Q: How does an antibody fit a helical surface where acidic and basic side chains crowd together beside a patch of methionine and leucine? That is the problem at this site on an odorant binding protein from Ditrysia.

The target sequence is: MTEEELKAEFTKHVMKCLKTNPVEMAELTNLQKLIVPQRNDVKCLLACAYKSEGLMTQDGLYNLEHAYKVAELTKNGDEKRLENGKKMSDLCSEVNKQKVSDGEKGCERAGLMFKCGVENAPKFGFKL

The starting Fv is: VH: QITLKESGPTLVKPTQTLTLTCTFSGFSLSSLTTEESWIRQPPGKALEWLASIIGSKFNVYNPSLKSRLTVTKDTSKNQVVLTMTNMDPVDTATYYCARIDYIDGYYWGQGTLVTVSS VL: DIQMTQSPSSLSTSVGDRVTITCRASQDISKWLAWYQQKPGKAPKLLIYDADNLDSGVASRFSGSGSGTDFTFTISSLQPEDVATYFCQQTRYARKTFGQGTKLEIK

Folding the sequences together gives this model.
């Protein structure tokens, strides 16, 4: 699975979540530009998308096991790339230790997950 | 009022390149909430997905056909174009374009039969 | 790659009968499955999305259920106009995968 396919799959999950988590079109444009969302409605959209894709558990936590599976699927024969994917996953799993106020809804944690990905993916050699 | 129409040749010789155009009416192709796809169906057989453009940004291809396929989007003409190289008689099929708007619904064109023979 | 397996491949039954078609995914796709009706010479028509949601304007005799890997499509009382091929599609992933179809005929 290529990085473009992975991004396409996540985008599809965001779009599937729009019926239950409507947001302004400008907010979707901002997400496409990798702007970290500030609005709760956008964070809840991300939580729905992460739960749908599997990177967030149904109880609103970063799913490290799933992240490792994604790293394996996207290594494309490059074991250094796999190692970097797992390191990034380990780093971003630290969002589970941060206190959030919305429990299993996961909206606040989804915002933290998105921020972690945007800030750290380039450091591990991934292009968003 | 939303329509999709496939256009292009109905007869192609082996080794030639097929170019099909899907023209969309009743809405714009610039939406971030949509997915456009090409799907084919050989006579009497199952549907086979070829390619999609997701969110007007990401092109994804059937891995078994990826080297032969290109999909492009022209928002000014409301068109999505499929190019498939090195056509063979086994590629004879009805070719459909489809659009999913995750807010508005699912739409398919009528399909166009493409026959590949000498 | 996700394989979609339908059963049965063909079915012949009487007007008024209950029709059941199954679709199995080779891995968990949650509820992200669609059902289509296709008549000869026509484009597929969406009947059901997300396993159990009827598309707008679709007759209430059509229904769907299931999640995970096992899904069921039902026509509660077969009508003459329901003669068609029915197929499932997983919508979980960017790659689209279709079942091979079930040809439904009237005895």
């Amino acid at each position: 699975m290529t990085e473009e396919e992975l991004k396409a799959e996540f985008t599809k999950h965001v779009m599937k979540c729009l019926k239950t988590n409507p947001v302004e079109m400008a907010e979707l444009t901002n997400l496409q530009k990798l702007i970290v969302p500030q609005r709760n409605d956008v964070k809840c959209l991300l939580a729905c998308a992460y739960k749908s894709e599997g990177l967030m558990t149904q109880d609103g936590l970063y799913n490290l096991e799933h992240a490792y599976k994604v790293a394996e699927l996207t290594k494309n024969g490059d074991e250094k790339r796999l190692e970097n994917g797992k390191k990034m996953s380990d780093l971003c799993s630290e969002v589970n230790k941060q206190k959030v106020s919305d429990g299993e809804k996961g909206c606040e944690r989804a915002g933290l997950m998105f921020k972690c990905g945007v800030e750290n993916a380039p450091k591990f050699g991934f292009k968003l | 009022q939303i329509t999709l129409k496939e256009s292009g040749p109905t007869l192609v010789k082996p080794t030639q390149t097929l170019t099909l155009t899907c023209t969309f009416s009743g809405f714009s192709l610039s939406s971030l909430t949509t997915e456009e796809s090409w799907i084919r169906q050989p006579p009497g057989k199952a549907l086979e997905w070829l390619a999609s453009i997701i969110g007007s940004k990401f092109n994804v291809y059937n891995p078994s056909l990826k080297s032969r396929l290109t999909v492009t989007k022209d928002t000014s003409k409301n068109q999505v174009v499929l190019t498939m190289t090195n056509m063979d008689p086994v590629d004879t099929a009805t070719y459909y374009c489809a659009r999913i708007d995750y807010i508005d619904g699912y739409y398919w064109g009528q399909g166009t039969l493409v026959t590949v023979s000498s | 790659d996700i394989q979609m397996t339908q059963s049965p491949s063909s079915l012949s039954t009487s007007v008024g009968d209950r029709v059941t078609i199954t679709c199995r995914a080779s891995q968990d796709i949650s509820k992200w499955l669609a059902w289509y009706q296709q008549k000869p010479g026509k484009a597929p028509k969406l009947l059901i999305y997300d396993a159990d949601n009827l598309d707008s304007g679709v007759a209430s005799r059509f229904s769907g259920s299931g999640s995970g890997t096992d899904f069921t499509f039902t026509i509660s009382s077969l009508q003459p106009e329901d003669v068609a091929t029915y197929f499932c599609q997983q919508t979980r992933y960017a790659r689209k995968t279709f079942g091979q179809g079930t040809k439904l005929e009237i005895k």

A: It has to accommodate both charges while covering the nonpolar patch. Every structure and shift in binding discussed here is computed by a model that predicts and rates each variant's interface, and none is measured. Numbering is sequential along each chain; binder residues carry VH or VL, and all others are the target's.

Q: What happens with asparagine in place of VH Phe58, lysine in place of VH Asn59 and histidine in place of VL Ala94?

A: The calculation strongly disfavors this mutant. Originally, VH Phe58 lies against Glu4, Lys7, Ala8 and Thr11, the VH Asn59 backbone hydrogen-bonds to Glu4, and VL Ala94 touches Glu9. Losing the ring may be costly, but the mutant cannot be placed reliably, so the cause is uncertain. The starting design remains the incumbent, the best so far.

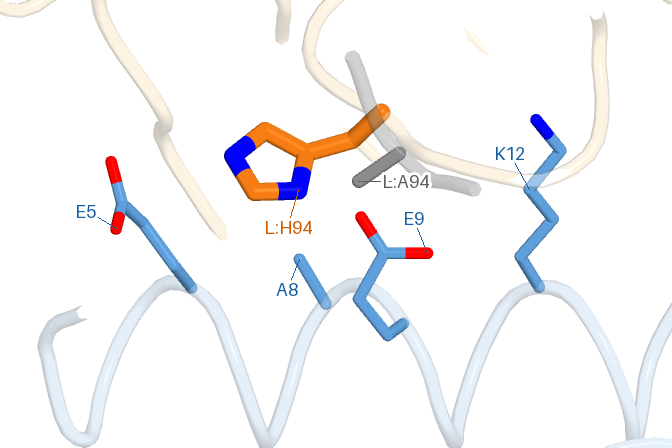
Histidine in place of VL Ala94 near Glu5, Ala8, Glu9 and Lys12, with the old side chain gray, the new one orange and target residues blue. Each close-up shows one of several predicted models, with close polar atoms joined by dashes; the text follows the consensus of the predictions, so the two can differ.

Q: What about valine in place of VH Ile54 and leucine in place of VH Ile103?

A: This pair is computed to be favorable and joins the incumbent. VH residue 54 still meets Ala8 and Thr11, and VH residue 103 still meets Leu18. The aliphatic shapes may fit better, though the unchanged contacts do not explain the gain.

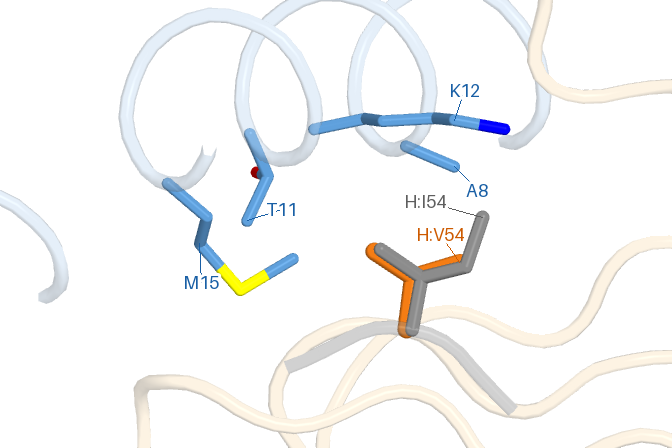
Valine in place of VH Ile54, beside Ala8, Thr11, Lys12 and Met15.

Q: And isoleucine in place of VH Thr33, arginine in place of VH Glu35 and tyrosine in place of VL Arg92?

A: That mutant is computed to be highly unfavorable, and its placement is unreliable. In the incumbent, VH Thr33 touches Leu18 and Met25, while VL Arg92 hydrogen-bonds to His13 and the Glu53 backbone. VH Glu35 lies near Lys12, so arginine there could bring repulsion.

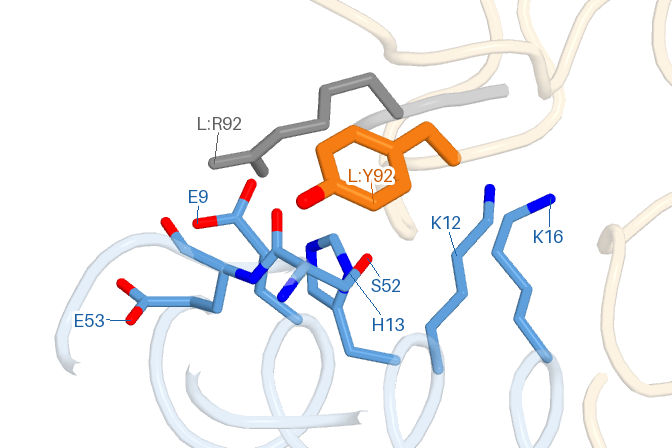
Tyrosine in place of VL Arg92, overlaid on the earlier design's pose near His13, Lys16 and Glu53.

Q: How about tryptophan in place of VH Leu32, valine in place of VH Gly55 and asparagine in place of VL Ala94?

A: The calculation disfavors them. The tryptophan trades Thr29 for Met15 and Gln32, and the asparagine adds a hydrogen bond to the Ala8 backbone. VH Val55 reaches Thr11 and Met15 but loses glycine's backbone bond to Gln32, while VH Val54 leaves Ala8 and Thr11. The added bulk may displace CDR-H2.

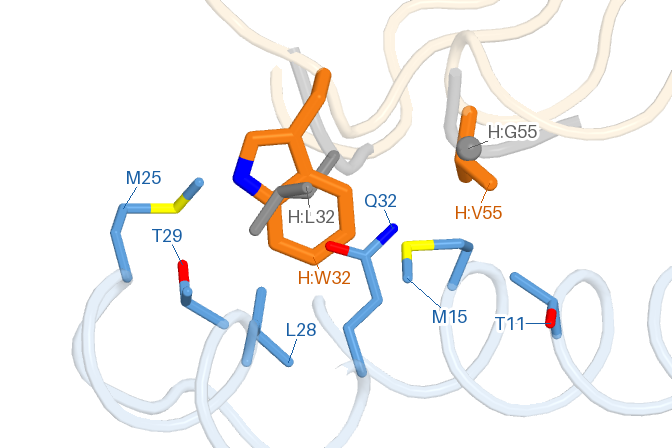
Tryptophan in place of VH Leu32 and valine in place of VH Gly55, near Thr11, Met15, Leu28 and Gln32.

Q: What comes of phenylalanine in place of both VH Leu32 and VL Tyr49, with serine in place of VL Arg92?

A: This is computed to be unfavorable. VH Phe32 meets Gln32 instead of Met25, Leu28 and Thr29, and framework residue VL 49 loses a marginal contact with Lys19. Serine gives up His13 and Glu53 for a backbone bond to Lys16. A new salt bridge from VL Asp50 to Lys19 apparently fails to compensate.

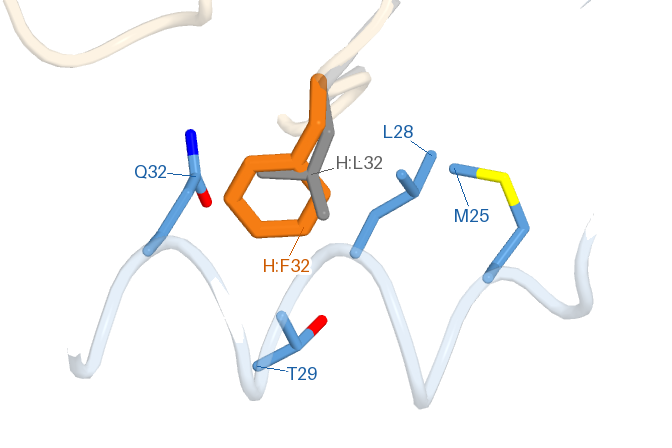
Phenylalanine in place of VH Leu32, with Met25, Leu28, Thr29 and Gln32.

Q: And glycine in place of VH Ser56, lysine in place of VH Asn59 and valine in place of VL Ala94?

A: Favored by the calculation, this mutant becomes the incumbent. VL Val94 keeps alanine's contacts with Glu9 and also reaches Ala8 and Lys12, plausibly filling space along the helix. VH residue 56 still has no stable contact, and VH residue 59 keeps its backbone bond to Glu4. Elsewhere, VH Tyr102 gains a hydrogen bond to Lys12, while VL Trp32 loses one to Ser52. No single change can be credited.

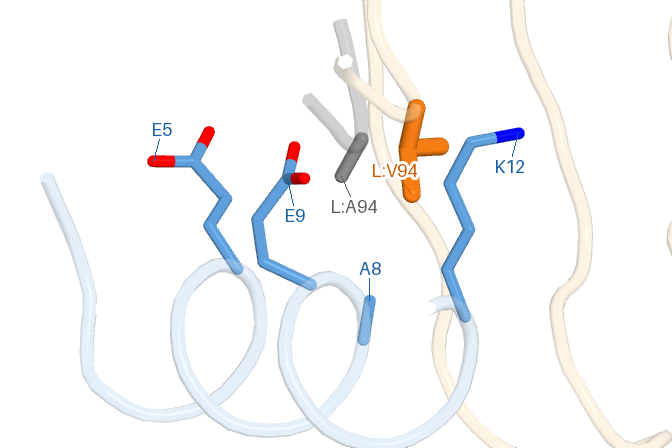
Valine in place of VL Ala94, beside Glu5, Ala8, Glu9 and Lys12.

Q: What does arginine do in place of both VL Tyr93 and VL Lys96?

A: The computed effect is neutral, so the incumbent stays. VL Arg93 rests on Glu9 as tyrosine does. VL Arg96 eases the close approach of like charges at Lys12, but VH Glu35 and VH Tyr102 lose their bonds to that lysine, perhaps cancelling the relief.

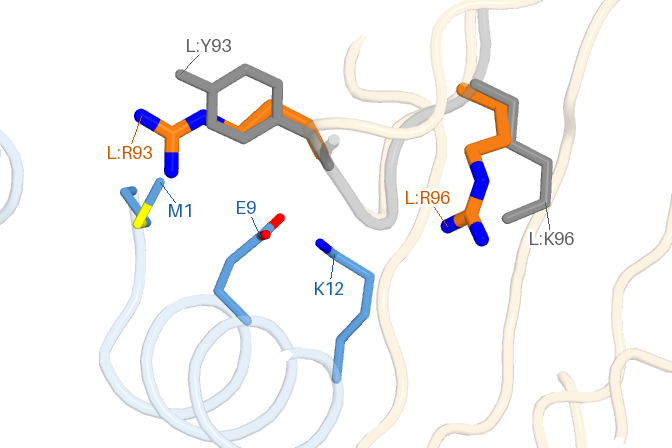
Arginine in place of VL Tyr93 and VL Lys96, near Met1, Glu9 and Lys12.

Q: What about methionine in place of VH Thr33 and glutamate in place of VL Arg92?

A: The pair is disfavored by the calculation. Methionine keeps Leu18 and trades Met25 for Val14, Met15 and Leu28. Glutamate lacks arginine's hydrogen bond to His13, bonding through its backbone to Lys16, and the VL Asp50 salt bridge to Lys16 disappears. These polar losses may outweigh the broader packing.

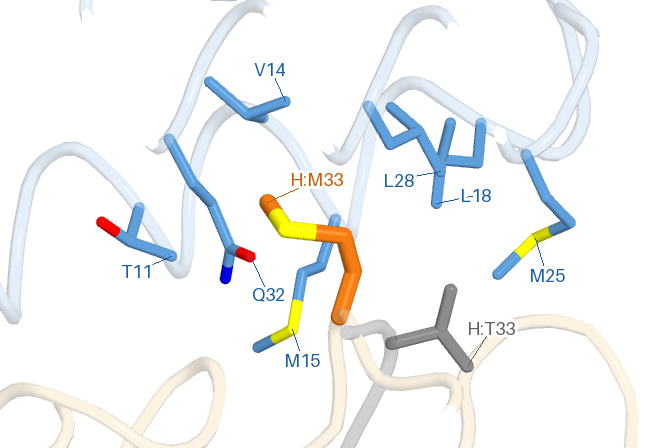
Methionine in place of VH Thr33, among Val14, Met15, Leu18, Met25 and Leu28.

Q: And histidine in place of VH Ser30, isoleucine in place of VH Thr34 and tyrosine in place of VH Leu103?

A: Together they are computed to be unfavorable. Histidine settles against Met25, which serine only grazes, while VH Leu32 shifts from Met25 to Thr29. VH residue 34 still skims Met15, and VH residue 103 stays on Leu18. Poorer nonpolar cover of Met25 is possible, but the contacts give no clear cause.

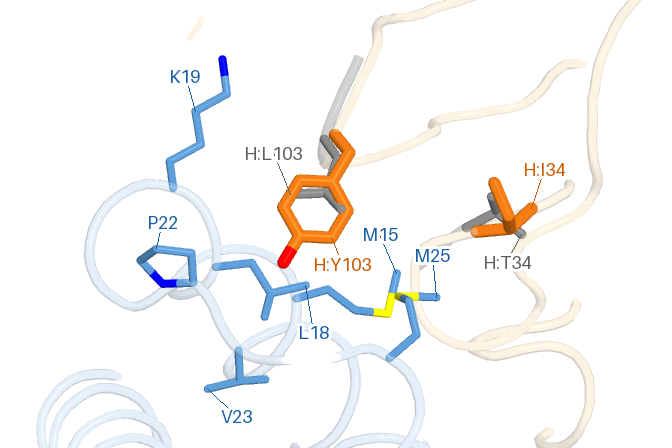
Tyrosine in place of VH Leu103 and isoleucine in place of VH Thr34, near Met15, Leu18, Lys19 and Met25.

Q: How about asparagine in place of VH Lys59, tyrosine in place of VL Trp32 and arginine in place of VL Tyr93?

A: The calculation finds little difference, and the incumbent stands. The backbone bond to Glu4 survives with either side chain. VL Tyr32 touches only Lys16, whereas tryptophan also covers Lys12 and His13. VL Asp50 loses its salt bridge to Lys16, possibly offset by a new one from VL Arg95 to Glu5.

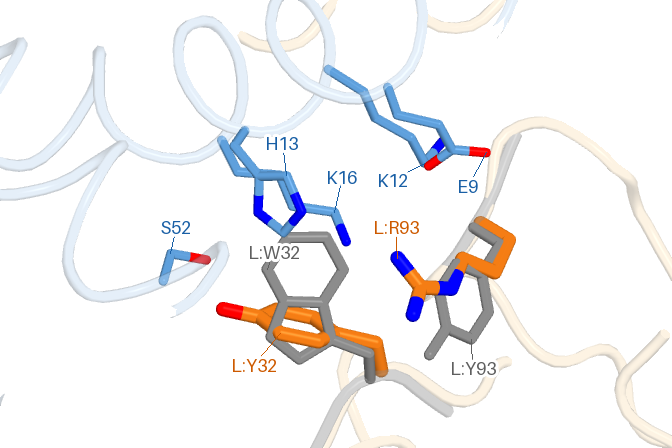
Tyrosine in place of VL Trp32 and arginine in place of VL Tyr93, near Glu9, Lys12, His13 and Lys16.

Q: What of aspartate in place of VH Glu36, glutamate in place of VL Trp32 and arginine in place of VL Tyr93?

A: This mutant is computed to be favorable and takes over as incumbent. VL Glu32 replaces aromatic packing with a salt bridge to Lys16, which VL Asp50 relinquishes. VL Arg93 now pairs with Glu9, and VL Arg95 with Glu5, while VH residue 36 makes no lasting contact in either form. Better charge matching is a likely explanation, though no change is isolated.

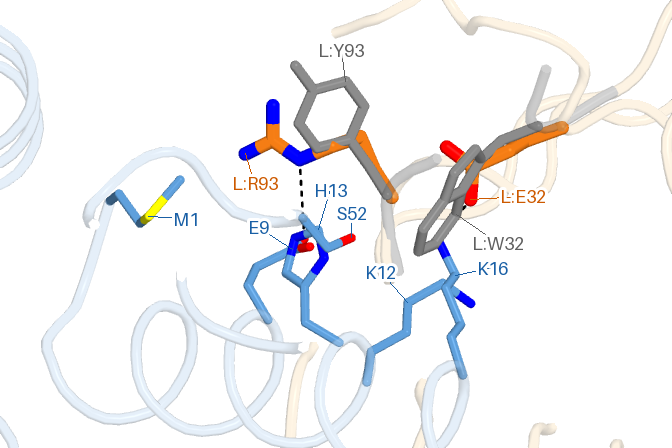
Glutamate in place of VL Trp32 and arginine in place of VL Tyr93, near Glu9, Lys12, His13 and Lys16.

Q: And tyrosine in place of both VH Phe58 and VL Arg93?

A: Predicted binding is essentially unchanged, so neither is kept. Either ring at VH position 58 covers Glu4, Lys7 and Ala8. VL Tyr93 touches Glu9 without the salt bridge, suggesting that this bridge is dispensable and that VL Glu32 may matter more.

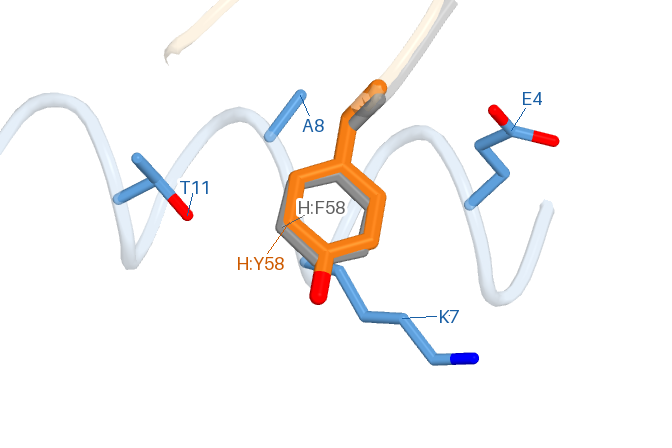
Tyrosine in place of VH Phe58, beside Glu4, Lys7, Ala8 and Thr11.

Q: What happens with threonine in place of VH Lys57 and tryptophan in place of VH Phe58?

A: The calculation is indifferent, leaving the incumbent in place. Threonine hydrogen-bonds to Gln32, whose backbone is lysine's partner. Tryptophan keeps the ring's contacts and adds packing and a hydrogen bond at Thr11, with no net gain.

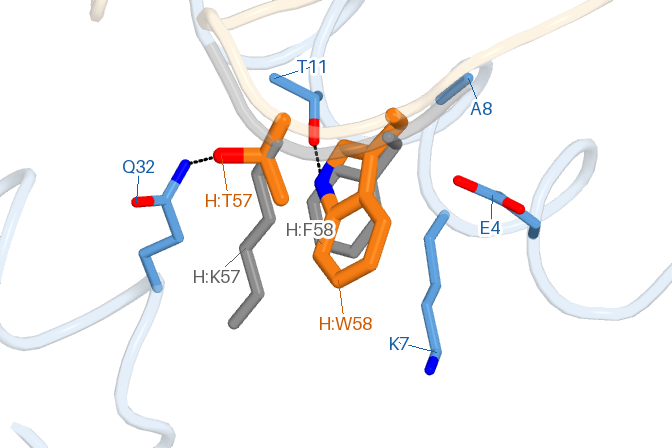
Tryptophan in place of VH Phe58 and threonine in place of VH Lys57, near Glu4, Lys7, Thr11 and Gln32.

Q: And isoleucine in place of VH Val54, with lysine in place of VL Arg92?

A: This is computed to be about neutral and is not carried forward. Isoleucine meets Ala8 and Thr11 just as valine does. Lysine preserves the charge but loses the backbone bond to Lys16, only brushing Glu9, Lys12 and Lys16.

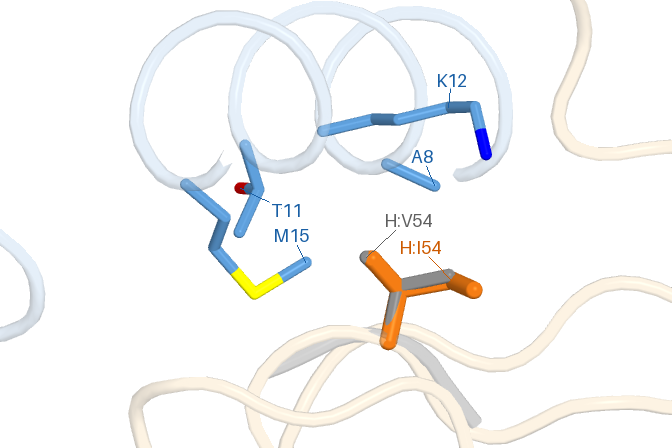
Isoleucine in place of VH Val54, with Ala8, Thr11, Lys12 and Met15.

Q: What about isoleucine in place of VH Thr33, tyrosine in place of VH Leu103 and aspartate in place of VL Val94?

A: The calculation disfavors this combination. Both VH positions keep their partners. Aspartate gains a hydrogen bond to the Glu9 backbone, but loses valine's contact with Lys12 and puts a negative charge beside Glu9, a plausible penalty.

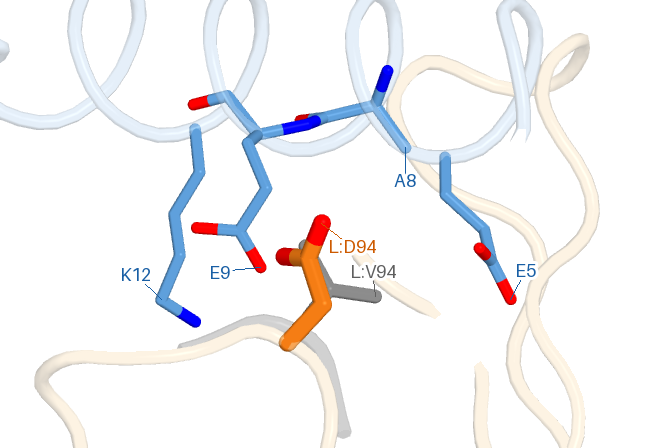
Aspartate in place of VL Val94, near Glu5, Ala8, Glu9 and Lys12.

Q: And leucine in place of VH Thr33, with alanine in place of VL Val94?

A: These changes are computed to be unfavorable. Leucine only skims the patch where threonine rests on Leu18 and Met25. Alanine keeps Glu9 but trades Ala8 and Lys12 for Glu5. Lys12 gains a bridge to VL Glu32 and loses its bonds to VH Glu35 and VH Tyr102, suggesting a less suitable arrangement.

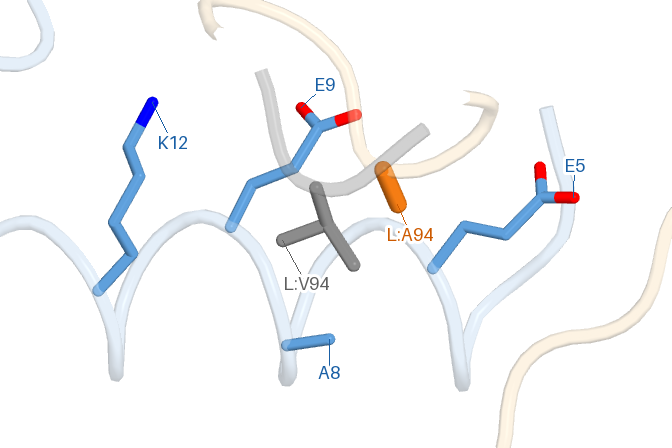
Alanine in place of VL Val94, near Glu5, Ala8, Glu9 and Lys12.

Q: Which design comes out best overall?

A: It is the incumbent carrying VH Asp36, VH Val54, VH Gly56, VH Lys59, VH Leu103, VL Glu32, VL Arg93 and VL Val94. The calculation strongly favors it over the start and models its interface confidently.

Its sequence is: VH: QITLKESGPTLVKPTQTLTLTCTFSGFSLSSLTTEDSWIRQPPGKALEWLASIVGGKFKVYNPSLKSRLTVTKDTSKNQVVLTMTNMDPVDTATYYCARIDYLDGYYWGQGTLVTVSS VL: DIQMTQSPSSLSTSVGDRVTITCRASQDISKELAWYQQKPGKAPKLLIYDADNLDSGVASRFSGSGSGTDFTFTISSLQPEDVATYFCQQTRRVRKTFGQGTKLEIK

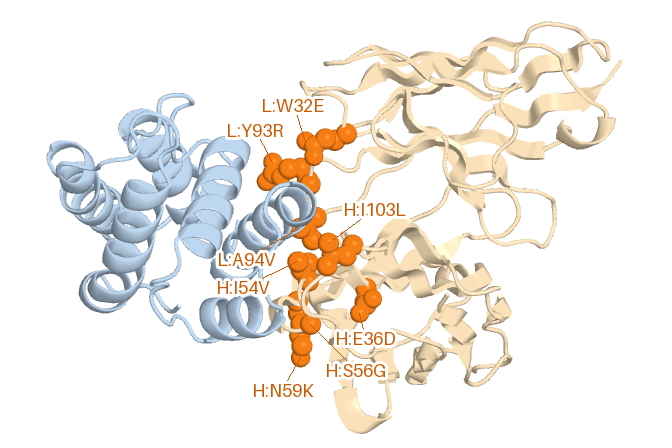
The whole final complex, with the target pale blue, the binder pale orange and side chains that differ from the start as orange spheres.

Q: What does this target want from a binder?

A: The predictions favor modestly sized side chains on the nonpolar patch, with VH Leu32, VH Thr33 and VH Leu103 covering Leu18, Met25 and Leu28. Along the first helix, they favor an aromatic ring at VH position 58, a branched aliphatic at VH position 54 and valine at VL position 94. They also favor polar partners for the lysines: VH Glu35 and VH Tyr102 for Lys12, and VL Glu32 for Lys16. VL Arg95 pairs with Glu5, VL position 92 accepts arginine or lysine, and VL position 93 accepts arginine or tyrosine.

The disfavored mutants suggest avoiding aromatics at VH positions 32 and 103, larger residues at VH position 33, a positive charge at VH position 35, loss of the charge at VL position 92 and an acid at VL position 94. Since the changes come in groups, each preference remains an inference.